# Mutating an antibody Fv against a clostridial helix-turn-helix protein

The target is a helix-turn-helix domain-containing protein from Clostridia, possibly one domain of a longer chain. The binding site combines a helical stretch near its N-terminus with helix and loop residues near its C-terminus.

Target sequence: MYDDKAKIRDELIMTLTAELPVMRARLGMSQEVMASAIGVSRQTYSAIETRTKKMSWTMFMALIAVLDMNEATSVMLDQIPDFIQTIRQLTEKK

Starting Fv: VH: EVQLQQSGTVLARPGTSVKMSCKASGYTFTLFFMHWVKQRPGQGLEWIGSINTYNGKTNYKQKFKGKAKLTAVTSASTAYMEVNSLTNEDSAVYYCTRGTPSSGFDYWGQGTLVTVSA VL: DIQMTQTTSSLSASLGDRVTIGCRASQDVRNFFNWYQQKPDGAVRLLIYYASNLESGVPSRFSGSGSGTHFSLTISNLEQEDIGTYFCHQGYSYVRTFGSGTKLEIK

Predicted complex (target, then binder):
């Protein structure tokens, strides 16, 4: 069965995973500090950045919260076309 | 099955306007941005702009600001483009295409041919 | 605007050949880069998205590589149906831009 929301979530996750090391570095955060901020082990976080484990949707949303709350990375998220507004569309009740 | 069905060929005179349509089916219309692309005869692809089908917000390439107007009617799953003040330079095939968060345009309409002649 | 350059405007190859088409971006576009095929009748389809991901339904003989400013599309074991024009495209900026295209002919 085709699921539009699953397709969108997978593409958002793929995109954030690729951008994550650069965005974390912009914040001056180690992998351990970022892992702590979103409530996972450093090992789990490292596996996400190396793509040995796929980021879950709940981890995606936690990372977006951290990145969007900081101006330097919020600007980076806004530069990715169709990205932030697509997240809002998935989570907004209309 | 995702489909983008575009309106038919237009023969237009200089100085007039044309409004063309792109009817989407097979997916949730409001979850994907719609993009529009111009192709003049024998030439490449040129991006015109995009519309957020959920809230109607648009972005345009600078040369098309004021020239093209993108709208969408969510209840009809249809996107529209109006091109005003037509000149010979507007003679082209116009495609609608579905945008994705990874930036790829994964489905394309068949194109609408617009021919502007005196 | 980010300029996308395809230096080869046309390419002639034989059935079964391995063909590589290059594209260069004037600025770093990271992985927000895609390849399209336009058939002679005008139909356009996505081949490769996000630099190297094969779109569903596209034959595995198509592959994409590169990141940043240099990208390539490779078609292995060229088939008659591969006739058409291949466009690169960046989606890093709000203003999307395409390369000028590479026309592929089978001799």
């Amino acid at each position: 069965m085709y699921d539009d929301k699953a397709k969108i979530r997978d593409e958002l996750i793929m995109t954030l995973t690729a951008e994550l090391p650069v965005m974390r570095a912009r914040l001056g955060m180690s992998q351990e500090v970022m892992a702590s901020a979103i409530g996972v082990s450093r090992q789990t976080y490292s596996a996400i950045e190396t793509r040995t484990k796929k980021m879950s949707w709940t981890m995606f949303m936690a990372l977006i919260a951290v990145l969007d709350m900081n101006e330097a990375t919020s600007v980076m998220l806004d530069q990715i076309p169709d990205f932030i507004q697509t997240i809002r569309q998935l989570t907004e009740k209309k | 099955e995702v489909q983008l069905q575009q309106s038919g060929t237009v023969l237009a005179r200089p100085g007039t306007s044309v409004k063309m349509s792109c009817k989407a089916s097979g997916y949730t219309f409001t979850l994907f941005f719609m993009h529009w692309v111009k192709q003049r005869p024998g030439q490449g692809l040129e991006w015109i702009g995009s519309i957020n089908t959920y809230n109607g917000k648009t972005n345009y390439k600078q040369k098309f600001k004021g020239k093209a107007k993108l709208t969408a009617v969510t209840s009809a799953s249809t996107a529209y483009m109006e091109v005003n003040s037509l000149t010979n330079e507007d003679s082209a095939v116009y495609y609608c295409t579905r945008g994705t968060p990874s930036s790829g345009f994964d489905y394309w309409g068949q194109g609408t041919l617009v021919t502007v002649s005196a | 605007d980010i300029q996308m350059t395809q230096t080869t405007s046309s390419l002639s190859a034989s059935l079964g050949d391995r063909v590589t088409i290059g594209c260069r971006a004037s600025q770093d576009v990271r992985n927000f880069f895609n390849w399209y095929q336009q058939k002679p009748d005008g139909a356009v389809r996505l081949l490769i998205y996000y630099a190297s991901n094969l779109e569903s339904g596209v034959p595995s003989r198509f592959s994409g590589s590169g990141s940043g400013t240099h990208f390539s599309l490779t078609i292995s074991n060229l088939e008659q149906e591969d006739i058409g024009t291949y466009f690169c495209h960046q989606g890093y900026s709000y203003v999307r831009t395409f390369g000028s295209g590479t026309k592929l002919e089978i001799k």

Numbering runs sequentially along each chain. Binder residues are marked VH or VL, and unmarked residues belong to the target. All structures and binding outcomes here come from computation rather than experiment.

## VH P101S

In the starting design, our first lead, VH Pro101 in CDR-H3 rests against the target's Glu11 and Leu12. With serine there, the binder is predicted to hold the target more loosely than the current lead does.

Serine keeps only Leu12, and neighboring VH Thr100 and VH Ser102 lose hydrogen bonds to Glu11. Proline's rigid ring probably both supplies packing and shapes the loop.

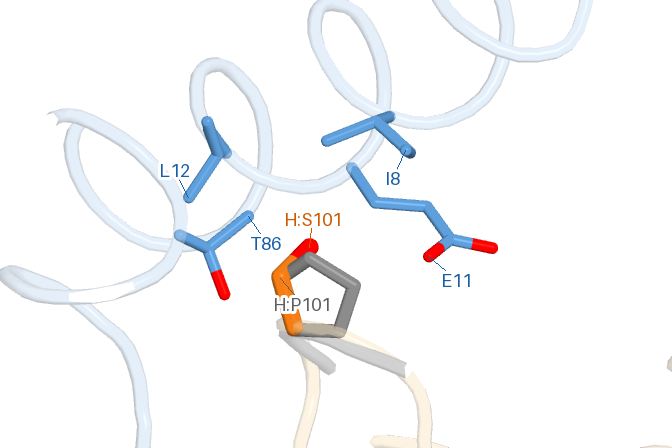
VH P101S, with the old side chain gray, the new one orange, and target Ile8, Glu11, Leu12 and Thr86 blue. The close-ups each come from a single predicted structure, whose polar contacts are dashed; the description keeps to bonds found in a majority of the models.

## VL G91S

VL Gly91 in CDR-L3 only grazes Pro81. Given serine, the candidate is expected to roughly equal the current lead, which is retained. The contact stays marginal, suggesting room for a small side chain but little to gain.

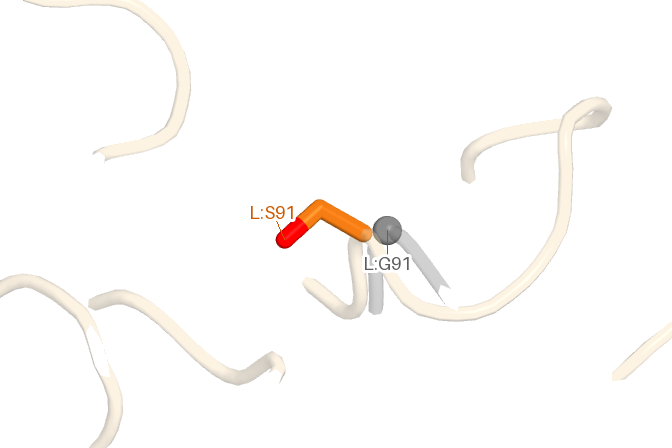
VL G91S, with no target residue near enough to draw.

## VH T30H

VH Thr30 in CDR-H1 hydrogen-bonds to Gln89 through its backbone. Histidine is predicted to leave binding essentially unchanged, so the current lead stays. The backbone bond survives, and new packing against Lys94 apparently adds little.

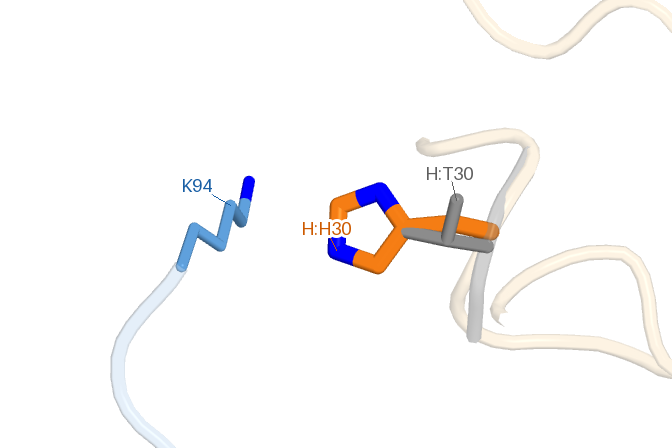
VH T30H beside target Lys94.

## VH P101R + VH D106S

In CDR-H3, VH Pro101 contacts Glu11 and Leu12, while VH Asp106 forms a salt bridge with Lys7. After both mutations, the modelled grip is far looser than the current lead's.

No reliable bound arrangement emerges. Arginine may be too long for proline's place, but the two effects cannot be separated here.

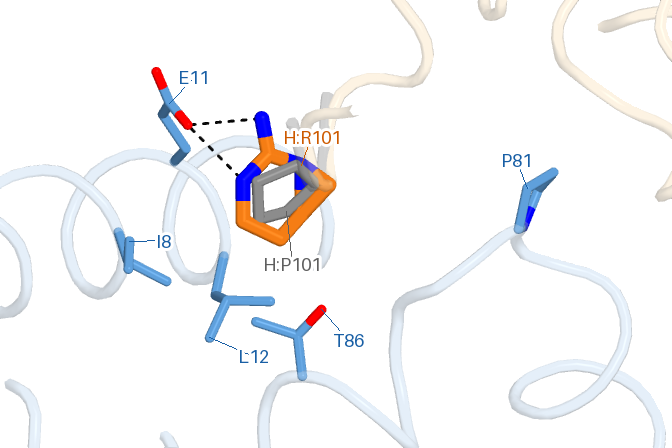
VH P101R among target Ile8, Glu11, Leu12, Pro81 and Thr86.

## VL Y49W

The framework residue VL Tyr49 lies against Met14. With tryptophan, the candidate is expected to fall short of the current lead. The larger ring still meets Met14, so the contacts do not explain the loss.

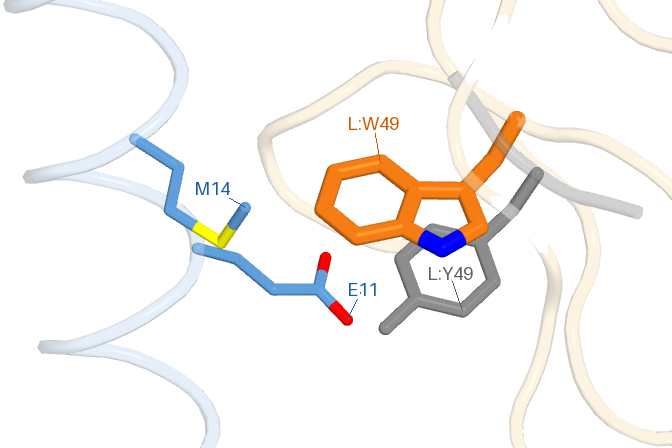
VL Y49W near target Glu11 and Met14.

## VH F32Y + VL R30K

VH Phe32 in CDR-H1 touches Asp4, Lys7 and Ile8. VL Arg30 in CDR-L1 packs against Glu19 and pairs with its charge. Against the current lead, these mutations are predicted to make a poorer binder.

Tyrosine loses Lys7, lysine keeps the salt bridge without the packing, and VH Tyr54 loses its hydrogen bond to Glu92. Either conservative swap could be disturbing a close fit.

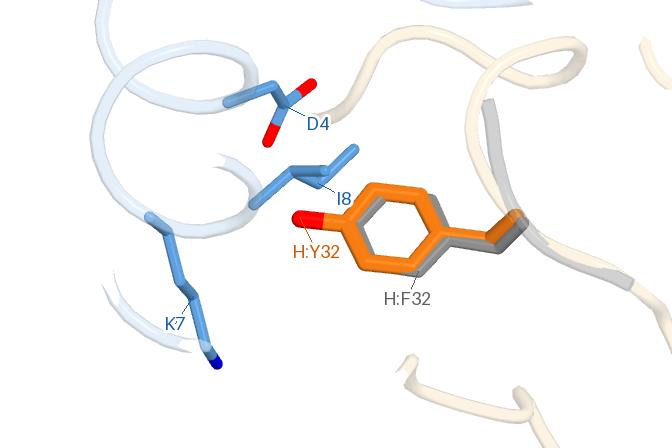
VH F32Y with target Asp4, Lys7 and Ile8.

## VH P101K

Lysine now replaces VH Pro101 beside Glu11 and Leu12. The binder is predicted to hold on far more loosely than the current lead, and it cannot be placed with confidence. A nearby glutamate seems insufficient to offset putting a long, charged chain where a compact ring sat.

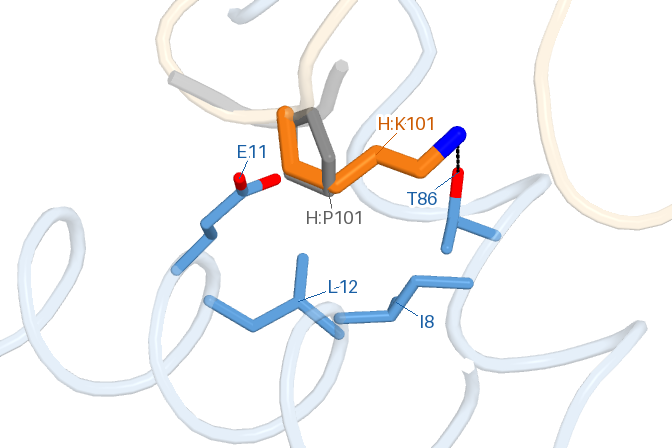
VH P101K among target Ile8, Glu11, Leu12 and Thr86.

## VL Y92V + VL Y94W

In CDR-L3, VL Tyr92 brushes Gln79 and Pro81, while VL Tyr94 rests on Pro81 and hydrogen-bonds to the Asp78 backbone. Given both mutations, expected binding falls below the current lead's.

Valine remains peripheral. Tryptophan keeps Pro81 but loses the Asp78 bond, and VH Thr30 loses its bond to Gln89. The missing VL Tyr94 hydroxyl is a plausible cause, though it is not tested alone.

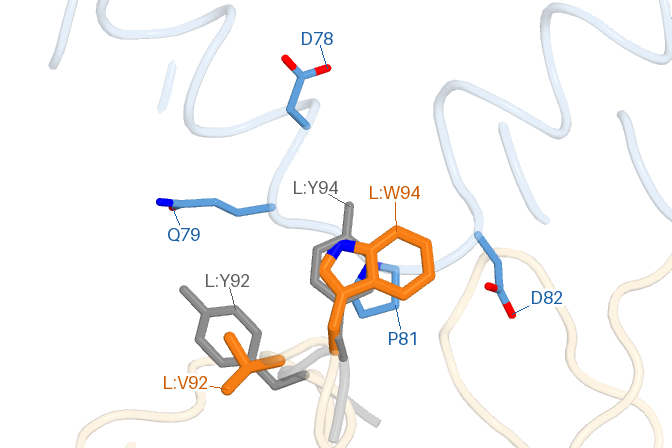
VL Y92V + VL Y94W with target Asp78, Gln79, Pro81 and Asp82.

## VH D106E + VL R96V

VH Asp106 makes a salt bridge with Lys7, as VL Arg96 in CDR-L3 does with Asp82. Replacing both is predicted to give a far poorer binder than the current lead.

The complex is too uncertain to read contacts from. Glutamate preserves a charge whereas valine removes one, which casts suspicion on VL R96V without isolating it.

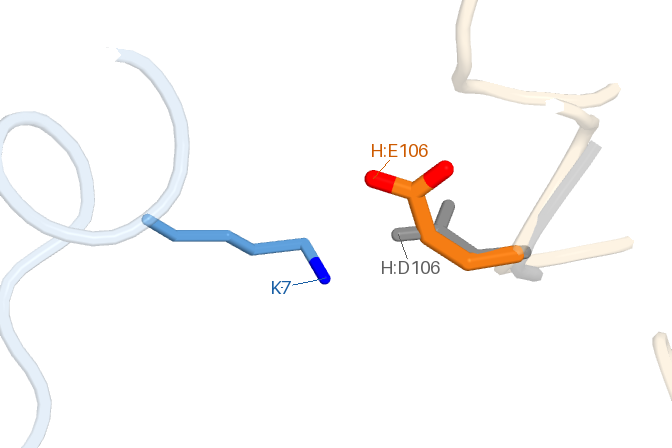
VH D106E near target Lys7, with the candidate laid onto the earlier design's pose.

## VH L31F + VL F32K

VH Leu31 in CDR-H1 contacts Ile8, and VL Phe32 in CDR-L1 covers Thr15 and Ile80. After these mutations, the computed hold is looser than the current lead's.

The new phenylalanine reaches Asp4 and Lys5 as well as Ile8, and VH Pro101 gains a backbone hydrogen bond to Thr15. Lysine, however, scarcely meets Thr15 or Ile80. Losing aromatic cover there may outweigh the gains.

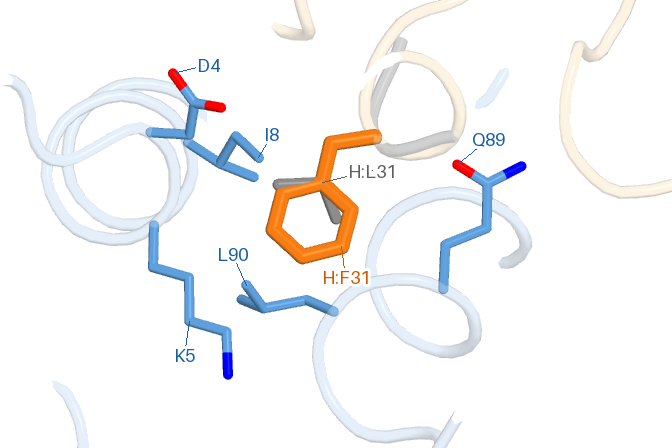
VH L31F with target Asp4, Lys5, Ile8, Gln89 and Leu90.

## VH T28G

VH Thr28 in CDR-H1 hydrogen-bonds to Asp4 through both backbone and side chain. With glycine, the candidate is expected to about match the current lead, and it is not carried forward.

The backbone bond persists, and VL Tyr92 gains packing against Gln79. The threonine hydroxyl appears dispensable.

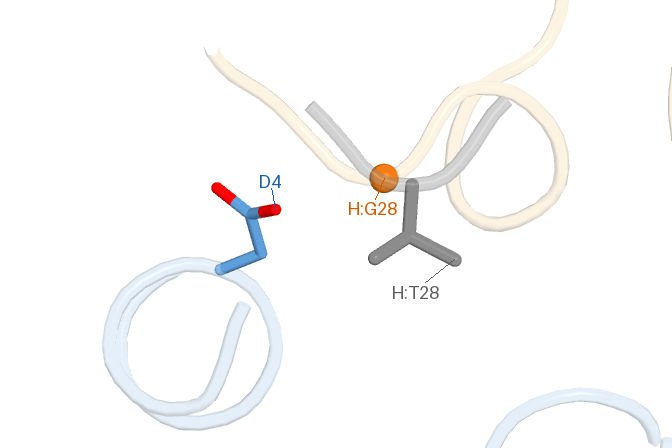
VH T28G beside target Asp4.

## VH T100S + VL R96G

VH Thr100 in CDR-H3 packs against and hydrogen-bonds to Glu11, while VL Arg96 pairs with Asp82. Relative to the current lead, the mutations are predicted to leave a much poorer binder.

No dependable pose results. This candidate again lacks the arginine facing Asp82, although losing threonine's methyl group could also matter.

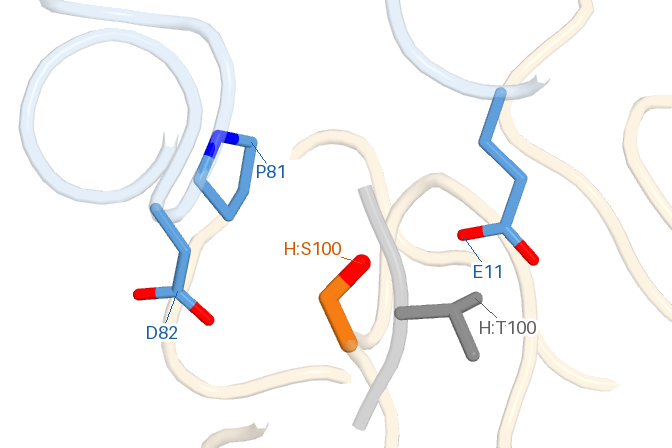
VH T100S with target Glu11, Pro81 and Asp82.

## VL Y50L

VL Tyr50 in CDR-L2 sits against Met14 and Ala18. With leucine, the binder is predicted to hold the target more tightly, and this candidate becomes the current lead.

Leucine keeps Met14 and gives up Ala18, while VL Asn53 now also contacts Met14. A smaller hydrophobic side chain may let the loop settle around the methionine.

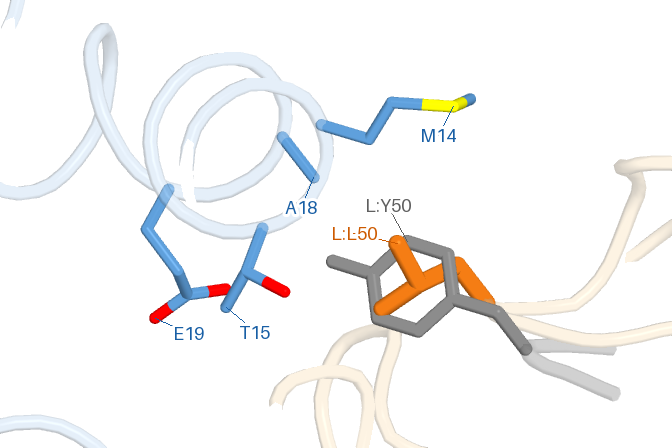
VL Y50L with target Met14, Thr15, Ala18 and Glu19.

## VH S102Y

VH Ser102 in CDR-H3 hydrogen-bonds to Glu11. Given tyrosine, the candidate is expected to surpass the current lead, so the mutation is kept alongside VL Y50L.

The ring packs against Glu11 in place of that bond, and VH Leu31 gains packing against Ile8. Meanwhile VH Thr100 lets go of Glu11, VH Pro101 loses contact with Ile8, and VH Asp106 comes near the like-charged Glu11. The broad aromatic surface may outweigh these costs, but the contacts give no clear explanation.

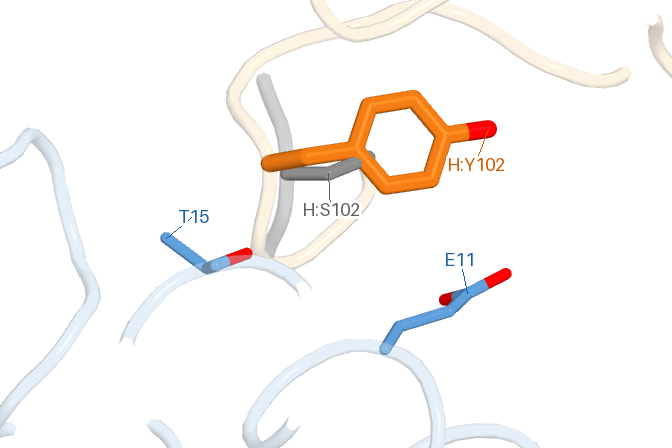
VH S102Y near target Glu11 and Thr15.

## VH Y54E

VH Tyr54 in CDR-H2 lies against Gln89 and Lys94. Glutamate is predicted to make the binder far poorer than the current lead.

It does form a hydrogen bond to Gln89 and a salt bridge with Lys94. Such polar pairings compete with water, and they probably cannot repay the lost ring packing.

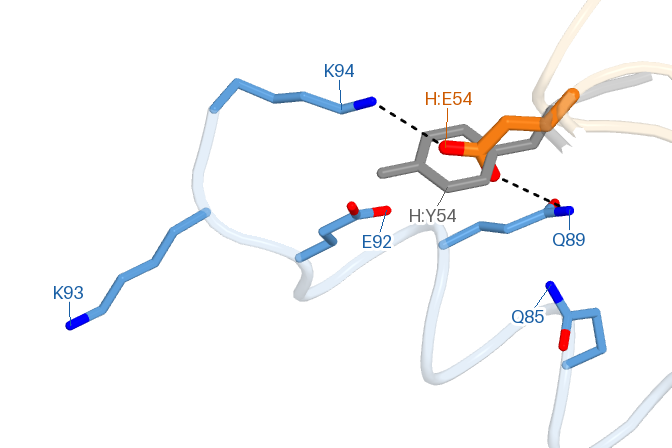
VH Y54E with target Gln85, Gln89, Glu92, Lys93 and Lys94.

## VH T30D + VL S93W

In the current lead, VH Thr30 has no consistent target contact, and VL Ser93 in CDR-L3 just skims Pro81. After both mutations, the modelled hold is tighter, and the candidate takes over as lead.

Aspartate lightly touches Gln89, and tryptophan grazes Gln79 and Pro81. Neighboring VL Tyr92 gains packing and a backbone hydrogen bond with Gln79. The benefit may therefore be indirect, and neither mutation can be credited alone.

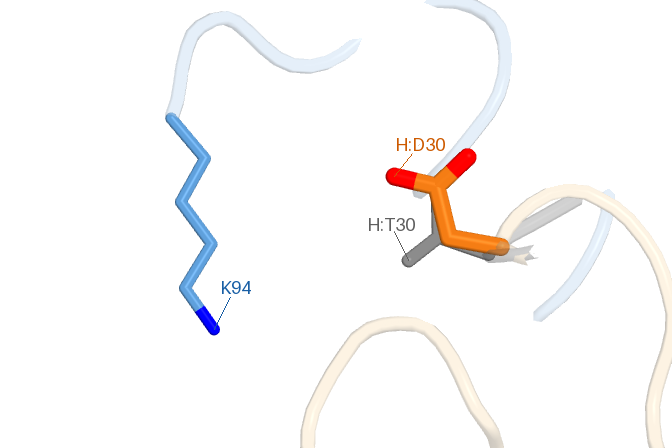
VH T30D near target Lys94.

## VH T30D + VH S102Y + VL Y50L + VL S93W

The best design carries these four mutations. It is predicted to bind far better than the starting Fv, with a confidently modelled interface.

Final Fv: VH: EVQLQQSGTVLARPGTSVKMSCKASGYTFDLFFMHWVKQRPGQGLEWIGSINTYNGKTNYKQKFKGKAKLTAVTSASTAYMEVNSLTNEDSAVYYCTRGTPYSGFDYWGQGTLVTVSA VL: DIQMTQTTSSLSASLGDRVTIGCRASQDVRNFFNWYQQKPDGAVRLLIYLASNLESGVPSRFSGSGSGTHFSLTISNLEQEDIGTYFCHQGYWYVRTFGSGTKLEIK

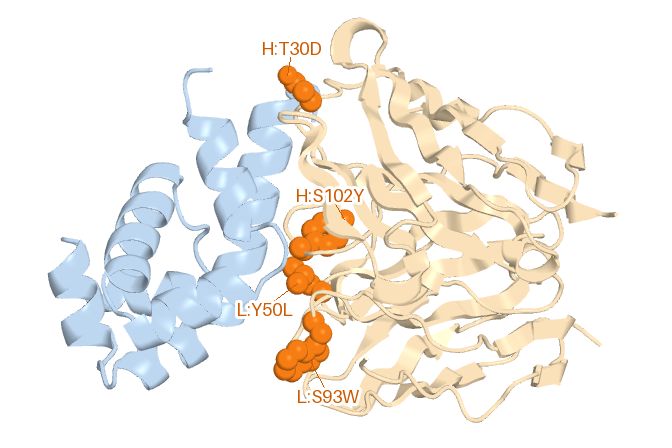
The final complex, with the target pale blue, the binder pale orange, and side chains that differ from the start as orange spheres.

## What this target wants from a binder

Along the N-terminal helical stretch, the predictions favor well-fitted packing: compact VH Pro101 against Glu11 and Leu12, aromatic VH Tyr102 against Glu11, and VL Tyr49 with the smaller VL Leu50 around Met14. Paired mutations suggest, less directly, keeping VH Phe32 by Ile8, VL Phe32 over Thr15 and Ile80, and VL Arg30 at Glu19.

On the C-terminal side, they favor aromatic VH Tyr54 against Gln89 and Lys94, and probably positive VL Arg96 opposite Asp82. VH T30D + VL S93W is favored as a pair, while VH Thr28 and VL Gly91 tolerate the small replacements tried.

The predictions argue against serine or long cations replacing VH Pro101, against tryptophan replacing VL Tyr49, and against trading a packed aromatic ring for a charge, even one that makes a salt bridge.